The target is a protein adenylyltransferase from Methanomicrobiales.

Target sequence: MTESQSIKEDVLAKLKVHLPELRERFGIETIGIFGSVSRGEDRPESDVDVLYTFRPGESTLANLVSLGAYLEELFGRKVDLIAERSLSPYIRSEVIAEVVMI

Starting nanobody, numbered sequentially along the chain: QVKLEESGGGLVQAGGSLRLSCAASGSTFGLYNMGWFRQAPGKEREFVADIFWMRGRAYYADSVKGRFTIYRDNYKNTVYLQMNSLKPEDTAVYYCNAWDLVTDEDYWGQGTQVTVSS

All structures and binding changes here are computed predictions, not measurements.

## Step 1: L31 and R57

What happens when the binder takes L31->G in CDR1 and R57->N in CDR2? Computed binding goes down. In the starting design, L31 rests against target L61 and R57 forms a salt bridge with target D49. Glycine removes the hydrophobic side chain and asparagine removes the charge. The variant has no reliably predicted placement, and the blame cannot be divided between the mutations.

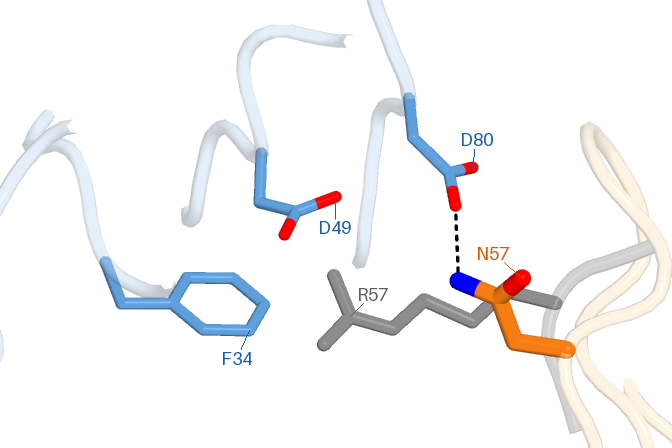
R57->N near target F34, D49 and D80, with the old side chain gray, the new one orange and target residues blue. These views use one predicted model apiece and draw its polar contacts as dashes; some don't hold up in repeat predictions, and the text doesn't count them.

## Step 2: Y32

Does Y32->F, which removes a hydroxyl from CDR1, make a difference? Computed binding goes up. Neither ring touches the target consistently, so the effect is probably indirect. Binder F29 replaces L31 against target L61, while binder W53 and L101 lose contact with target L64. This suggests that the loops settle differently, though it does not show why that helps. The variant becomes the parent sequence.

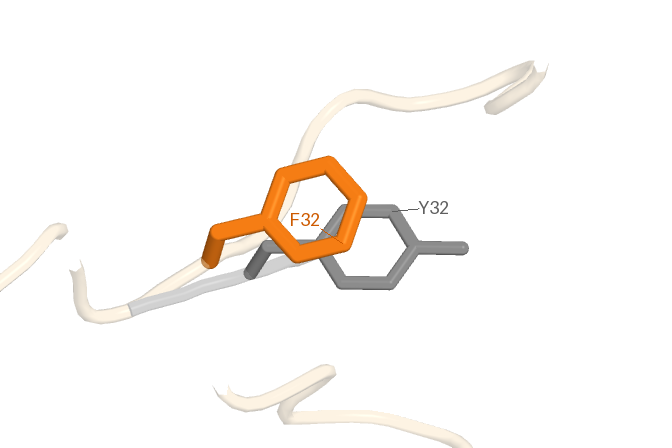
Y32->F, with no target residue close enough to be drawn.

## Step 3: R55

How does the design respond to R55->G in CDR2? Computed binding goes down sharply. The arginine forms a salt bridge with target E72, hydrogen-bonds to the backbone of V79 and lies along K78 and D80, despite sharing the charge of K78. Glycine offers no side chain for any of this and may also loosen the loop. The prediction finds no dependable docking.

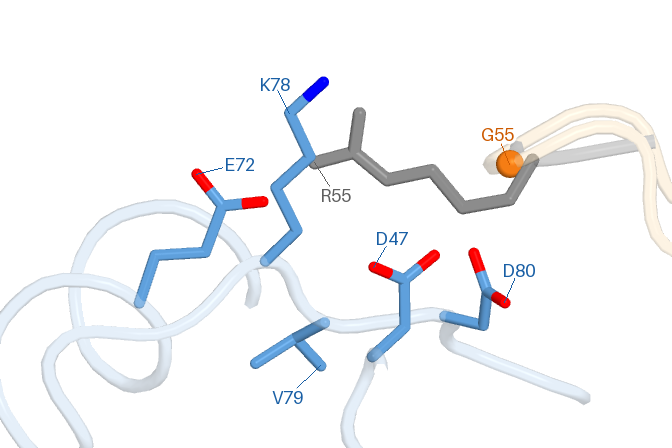
R55->G beside target D47, E72, K78, V79 and D80.

## Step 4: M54

What does M54->F do in CDR2? It sends computed binding far down. Methionine lies against the target strand at V79, D80 and L81. Phenylalanine is also hydrophobic, but it replaces a slim, flexible chain with a rigid ring. A poor fit is a plausible cause, although the modelled complex is too uncertain to show one.

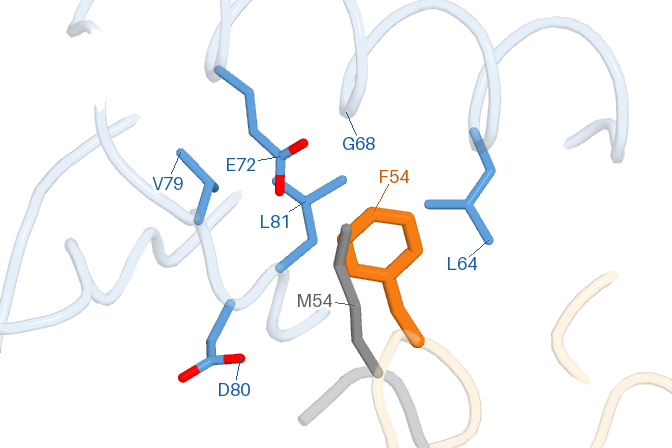
M54->F among target L64, G68, V79, D80 and L81.

## Step 5: F52

What follows from the CDR2 mutation F52->N? Computed binding goes down. The phenylalanine sits against the hydrophobic target residues I82 and L87. Asparagine keeps I82, loses L87 and hydrogen-bonds to D80 and the backbone of L81. Other contacts shift too, and binder D62 loses its hydrogen bonds to target Y90. The new polar bonds apparently do not repay the loss of the ring and the changes around it.

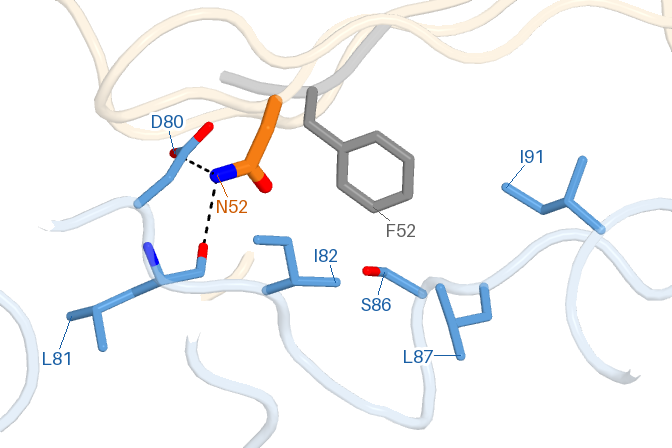
F52->N near target D80, L81, I82 and L87.

## Step 6: R55

How does R55->L fare? Computed binding goes down steeply, and the binder's position becomes uncertain. Leucine could preserve some nonpolar contact with target K78 and D80, but its side chain can neither pair with an acid nor donate a hydrogen bond to V79. Since glycine also does badly, this position seems to need arginine's reach and charged tip more than simple bulk.

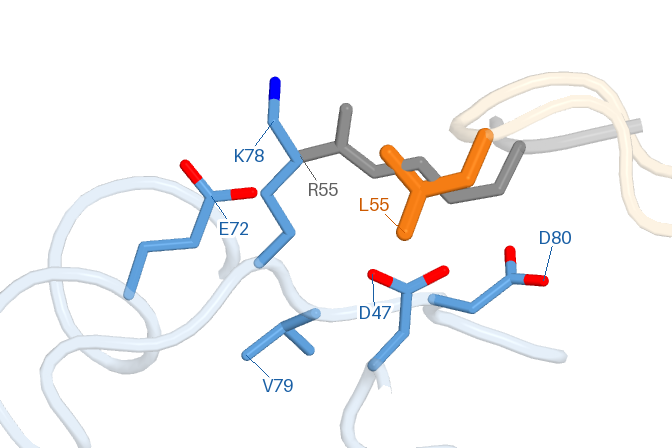
R55->L beside target D47, E72, K78, V79 and D80.

## Step 7: F52

What is the effect of F52->V? Computed binding goes down by a wide margin, with no trustworthy arrangement of the complex. Valine is hydrophobic but probably too short to cover target I82 and L87 as the ring does. It also cannot make asparagine's side-chain hydrogen bonds, which may be why its loss is the larger one.

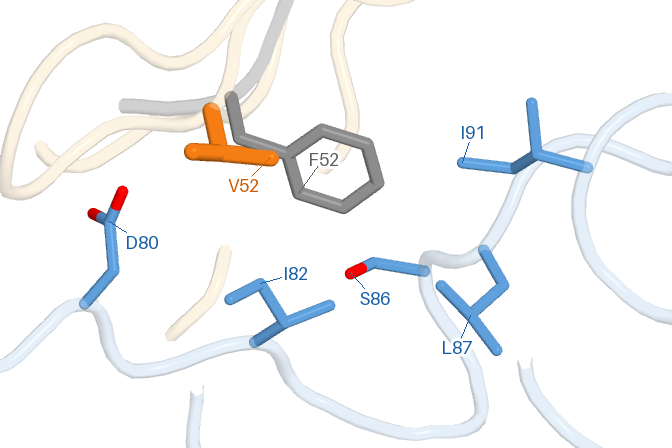
F52->V near target I82, S86, L87 and I91.

## Step 8: Y59

Where does Y59->N, at the end of CDR2, take the design? Computed binding goes a long way down. The tyrosine leans on I91 in a target helix. Asparagine is shorter and more polar, so it probably covers that hydrophobic side chain poorly. The variant's own contacts cannot be modelled reliably.

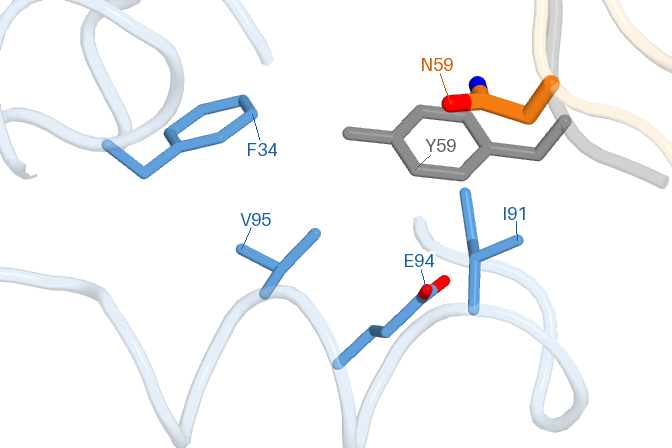
Y59->N near target F34, I91, E94 and V95.

## Step 9: L101

Does swapping isomers in CDR3, L101->I, matter? Yes, computed binding goes down heavily, and no clear binding mode emerges. In the parent sequence, L101 hydrogen-bonds through its backbone to target S59, a bond isoleucine could in principle keep. The contacts therefore do not explain the result, though leucine's particular shape may help position the loop.

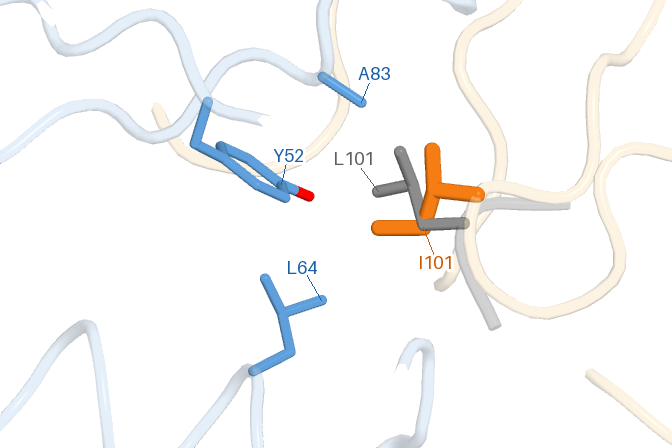
L101->I near target Y52, L64 and A83.

## Step 10: L101

And what about L101->F? Computed binding again goes far down, leaving the docking unresolved. Phenylalanine branches at the same carbon as leucine, so isoleucine's branch near the backbone cannot explain both losses. A more general inference is that the loop reaching target S59 tolerates little change in side-chain shape here.

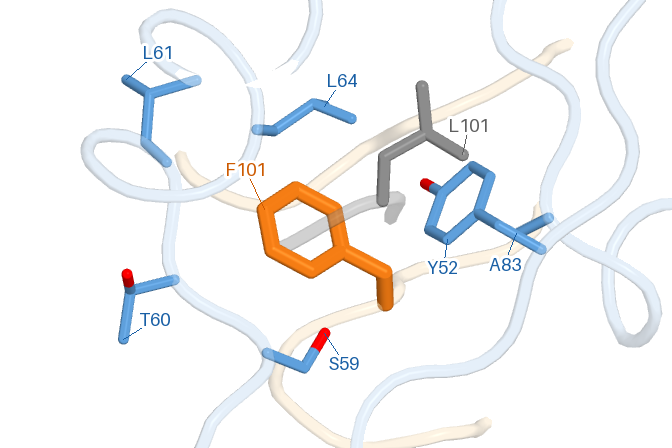
L101->F near target Y52, S59, T60, L61 and L64.

## Step 11: F29 and L101

What comes of pairing F29->E in CDR1 with L101->T? Computed binding goes down greatly. Glutamate puts a charge where binder F29 touches target L61, and threonine puts a small polar side chain on the residue that bonds to target S59. No credible complex is predicted. The earlier L101 variants make threonine a suspect, but this step cannot separate the mutations.

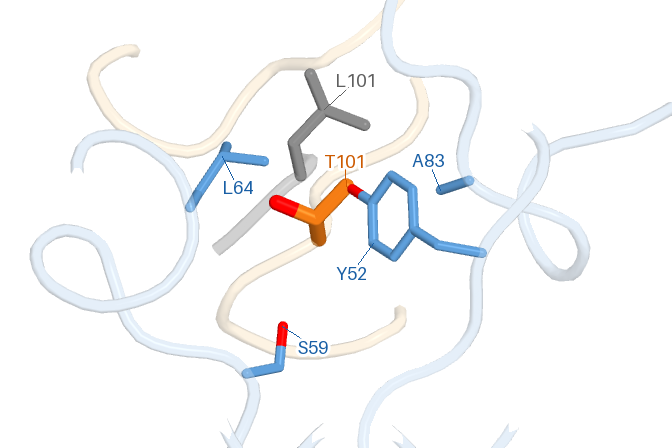
L101->T, laid onto the earlier design's pose, near target Y52, S59, L64 and A83.

## Step 12: Y59

How does Y59->L compare with the parent sequence? Computed binding goes down sharply, and the placement is again unreliable. Leucine should be chemically compatible with target I91, yet it loses heavily, as asparagine does. Hydrophobicity alone seems insufficient, and the length or flat face of tyrosine may be what this contact needs.

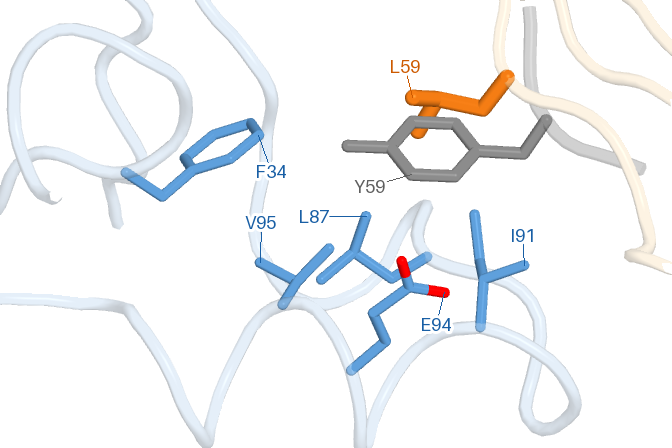
Y59->L near target F34, L87, I91, E94 and V95.

## Step 13: R57

What does R57->S do? Computed binding goes down steeply, with no settled position for the binder. Serine is short and neutral, so it cannot reproduce the salt bridge to target D49. This mutation stands alone, making it firmer evidence than step 1 that a long, positive side chain suits this acidic spot.

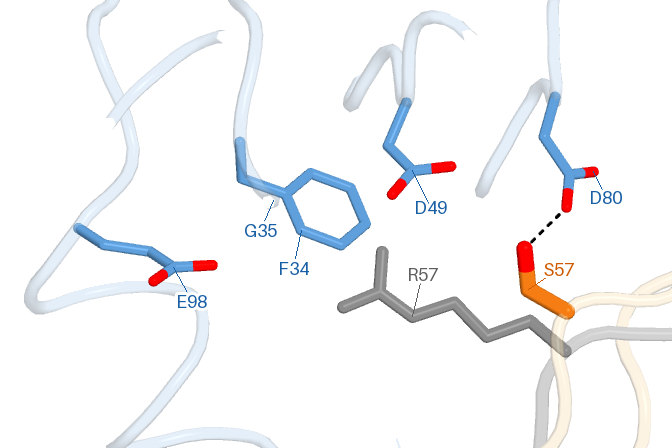
R57->S near target F34, D49, D80 and E98.

## Step 14: F29 and G30

What happens when CDR1 takes F29->E and G30->S together? Computed binding goes up sharply. E29 only grazes target L61, while S30 takes up contact with it, which glycine did not steadily do. Binder F32 now rests against target L64, I82 and A83. Meanwhile, binder N33 loses its hydrogen bond to target S86, binder F52 leaves target L87, and binder R55 loses its salt bridge with target E72.

The likely source of the gain is a rearranged CDR1 that brings F32 onto a hydrophobic patch. Neither mutation can take the credit alone, and both pass into the new parent sequence.

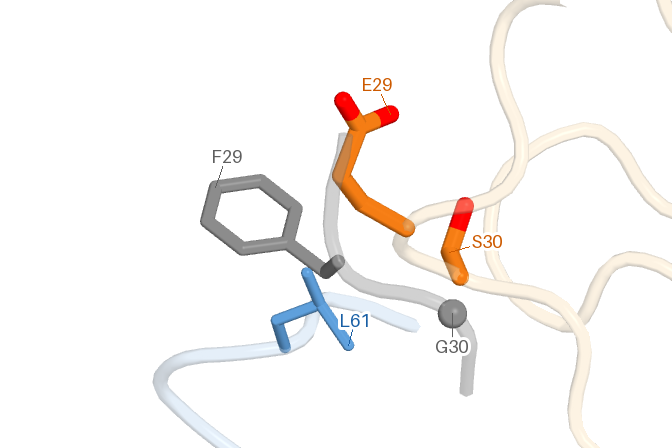
F29->E and G30->S beside target L61.

## Step 15: F52

What does adding a hydroxyl through F52->Y change? Computed binding goes down. Tyrosine keeps the ring's current contacts with target I82 and S86 and adds hydrogen bonds to S86, including its backbone. Binder R57 also gains a salt bridge with target D80. These contacts do not explain the decline. Burying a polar group here may cost more than its bonds return, which would also fit the asparagine result.

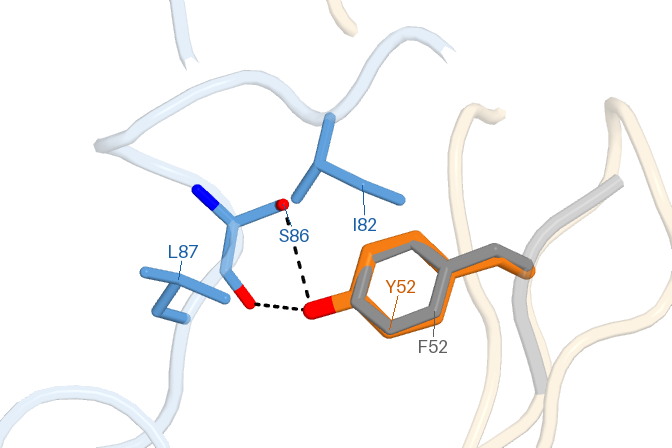
F52->Y beside target I82, S86 and L87.

## Step 16: E29 and L101

How do E29->D and L101->Y fare together? Computed binding goes far down, and the complex cannot be modelled with confidence. Aspartate shortens a side chain that only brushes target L61, while tyrosine puts a large ring on the residue whose backbone bonds to target S59. The earlier loss with phenylalanine points toward position 101, but a contribution from D29 cannot be excluded.

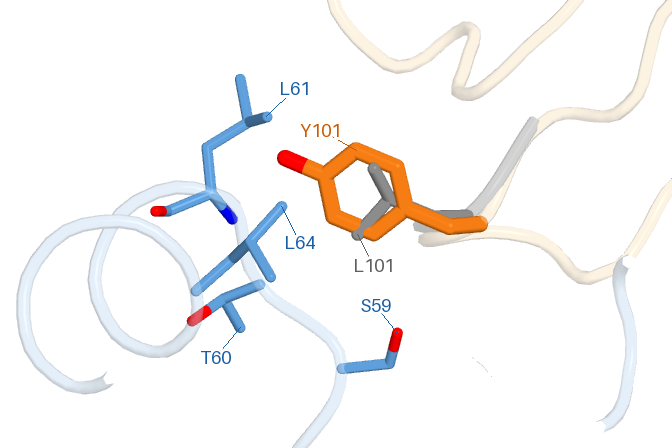
L101->Y, laid onto the earlier design's pose, near target S59, T60, L61 and L64.

## Step 17: D106

What results from reversing a CDR3 charge with D106->K? Computed binding goes up. The aspartate forms a salt bridge with target R85, whereas lysine makes no lasting target contact. Elsewhere, binder D50 gains contact with target I91 and binder F52 returns to target L87. Binder D104 pairs with R85 in this variant, so the lost bridge may be dispensable, and the gain may come from a small shift in fit. The mutation is kept.

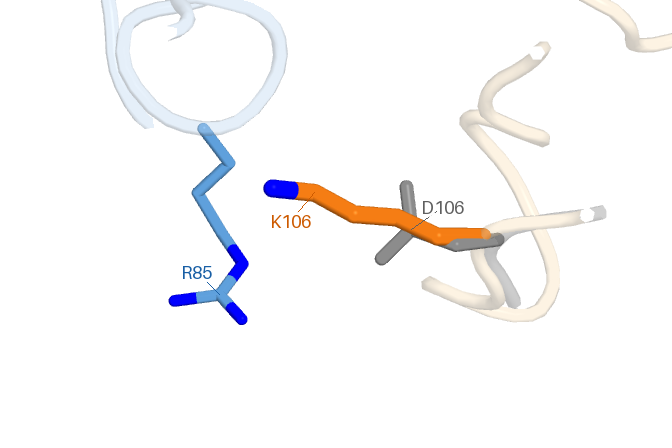
D106->K near target R85.

## What the predictions favor

The best design carries F29->E, G30->S, Y32->F and D106->K. Its computed binding is far above that of the start, and its interface is predicted with confidence.

Final sequence: QVKLEESGGGLVQAGGSLRLSCAASGSTESLFNMGWFRQAPGKEREFVADIFWMRGRAYYADSVKGRFTIYRDNYKNTVYLQMNSLKPEDTAVYYCNAWDLVTDEKYWGQGTQVTVSS

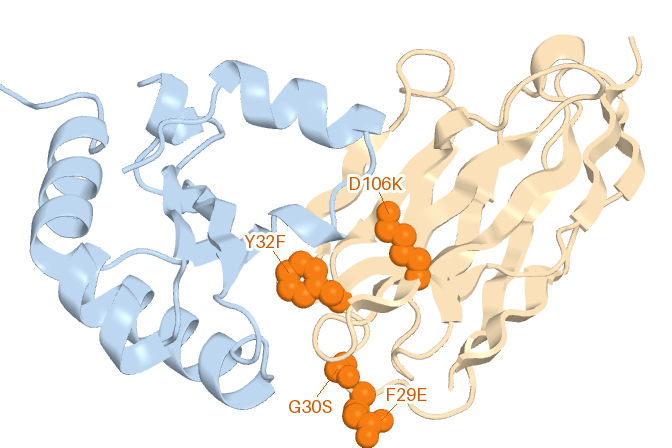
The final complex, with the target pale blue, the binder pale orange and the side chains that differ from the start as orange spheres.

The predictions favor aromatic cover for the target's hydrophobic surface. Binder F32 meets target L64, I82 and A83, F52 meets I82 and L87, and Y59 meets I91. Flexible M54 fits against target L64, D80 and L81, and small S30 touches target L61.

They also favor long, positive side chains facing the target's acids. In the final design, binder R55 pairs with target D47, and R57 with D49 and D80. In CDR3, leucine is preferred at 101, where the backbone bonds to target S59. Binder W99 and D104 engage target R85, and framework F47 and D62 engage target Y90, though none of these was varied.

The changes to avoid are shorter, neutral replacements for either arginine, a rigid ring at 54, a smaller or more polar residue at 52, loss of the ring at 59 and reshaping at 101. Extra hydrogen bonds and salt bridges do not guarantee better predicted binding, and the gains here seem to come from loop changes that let the aromatic side chains fit better.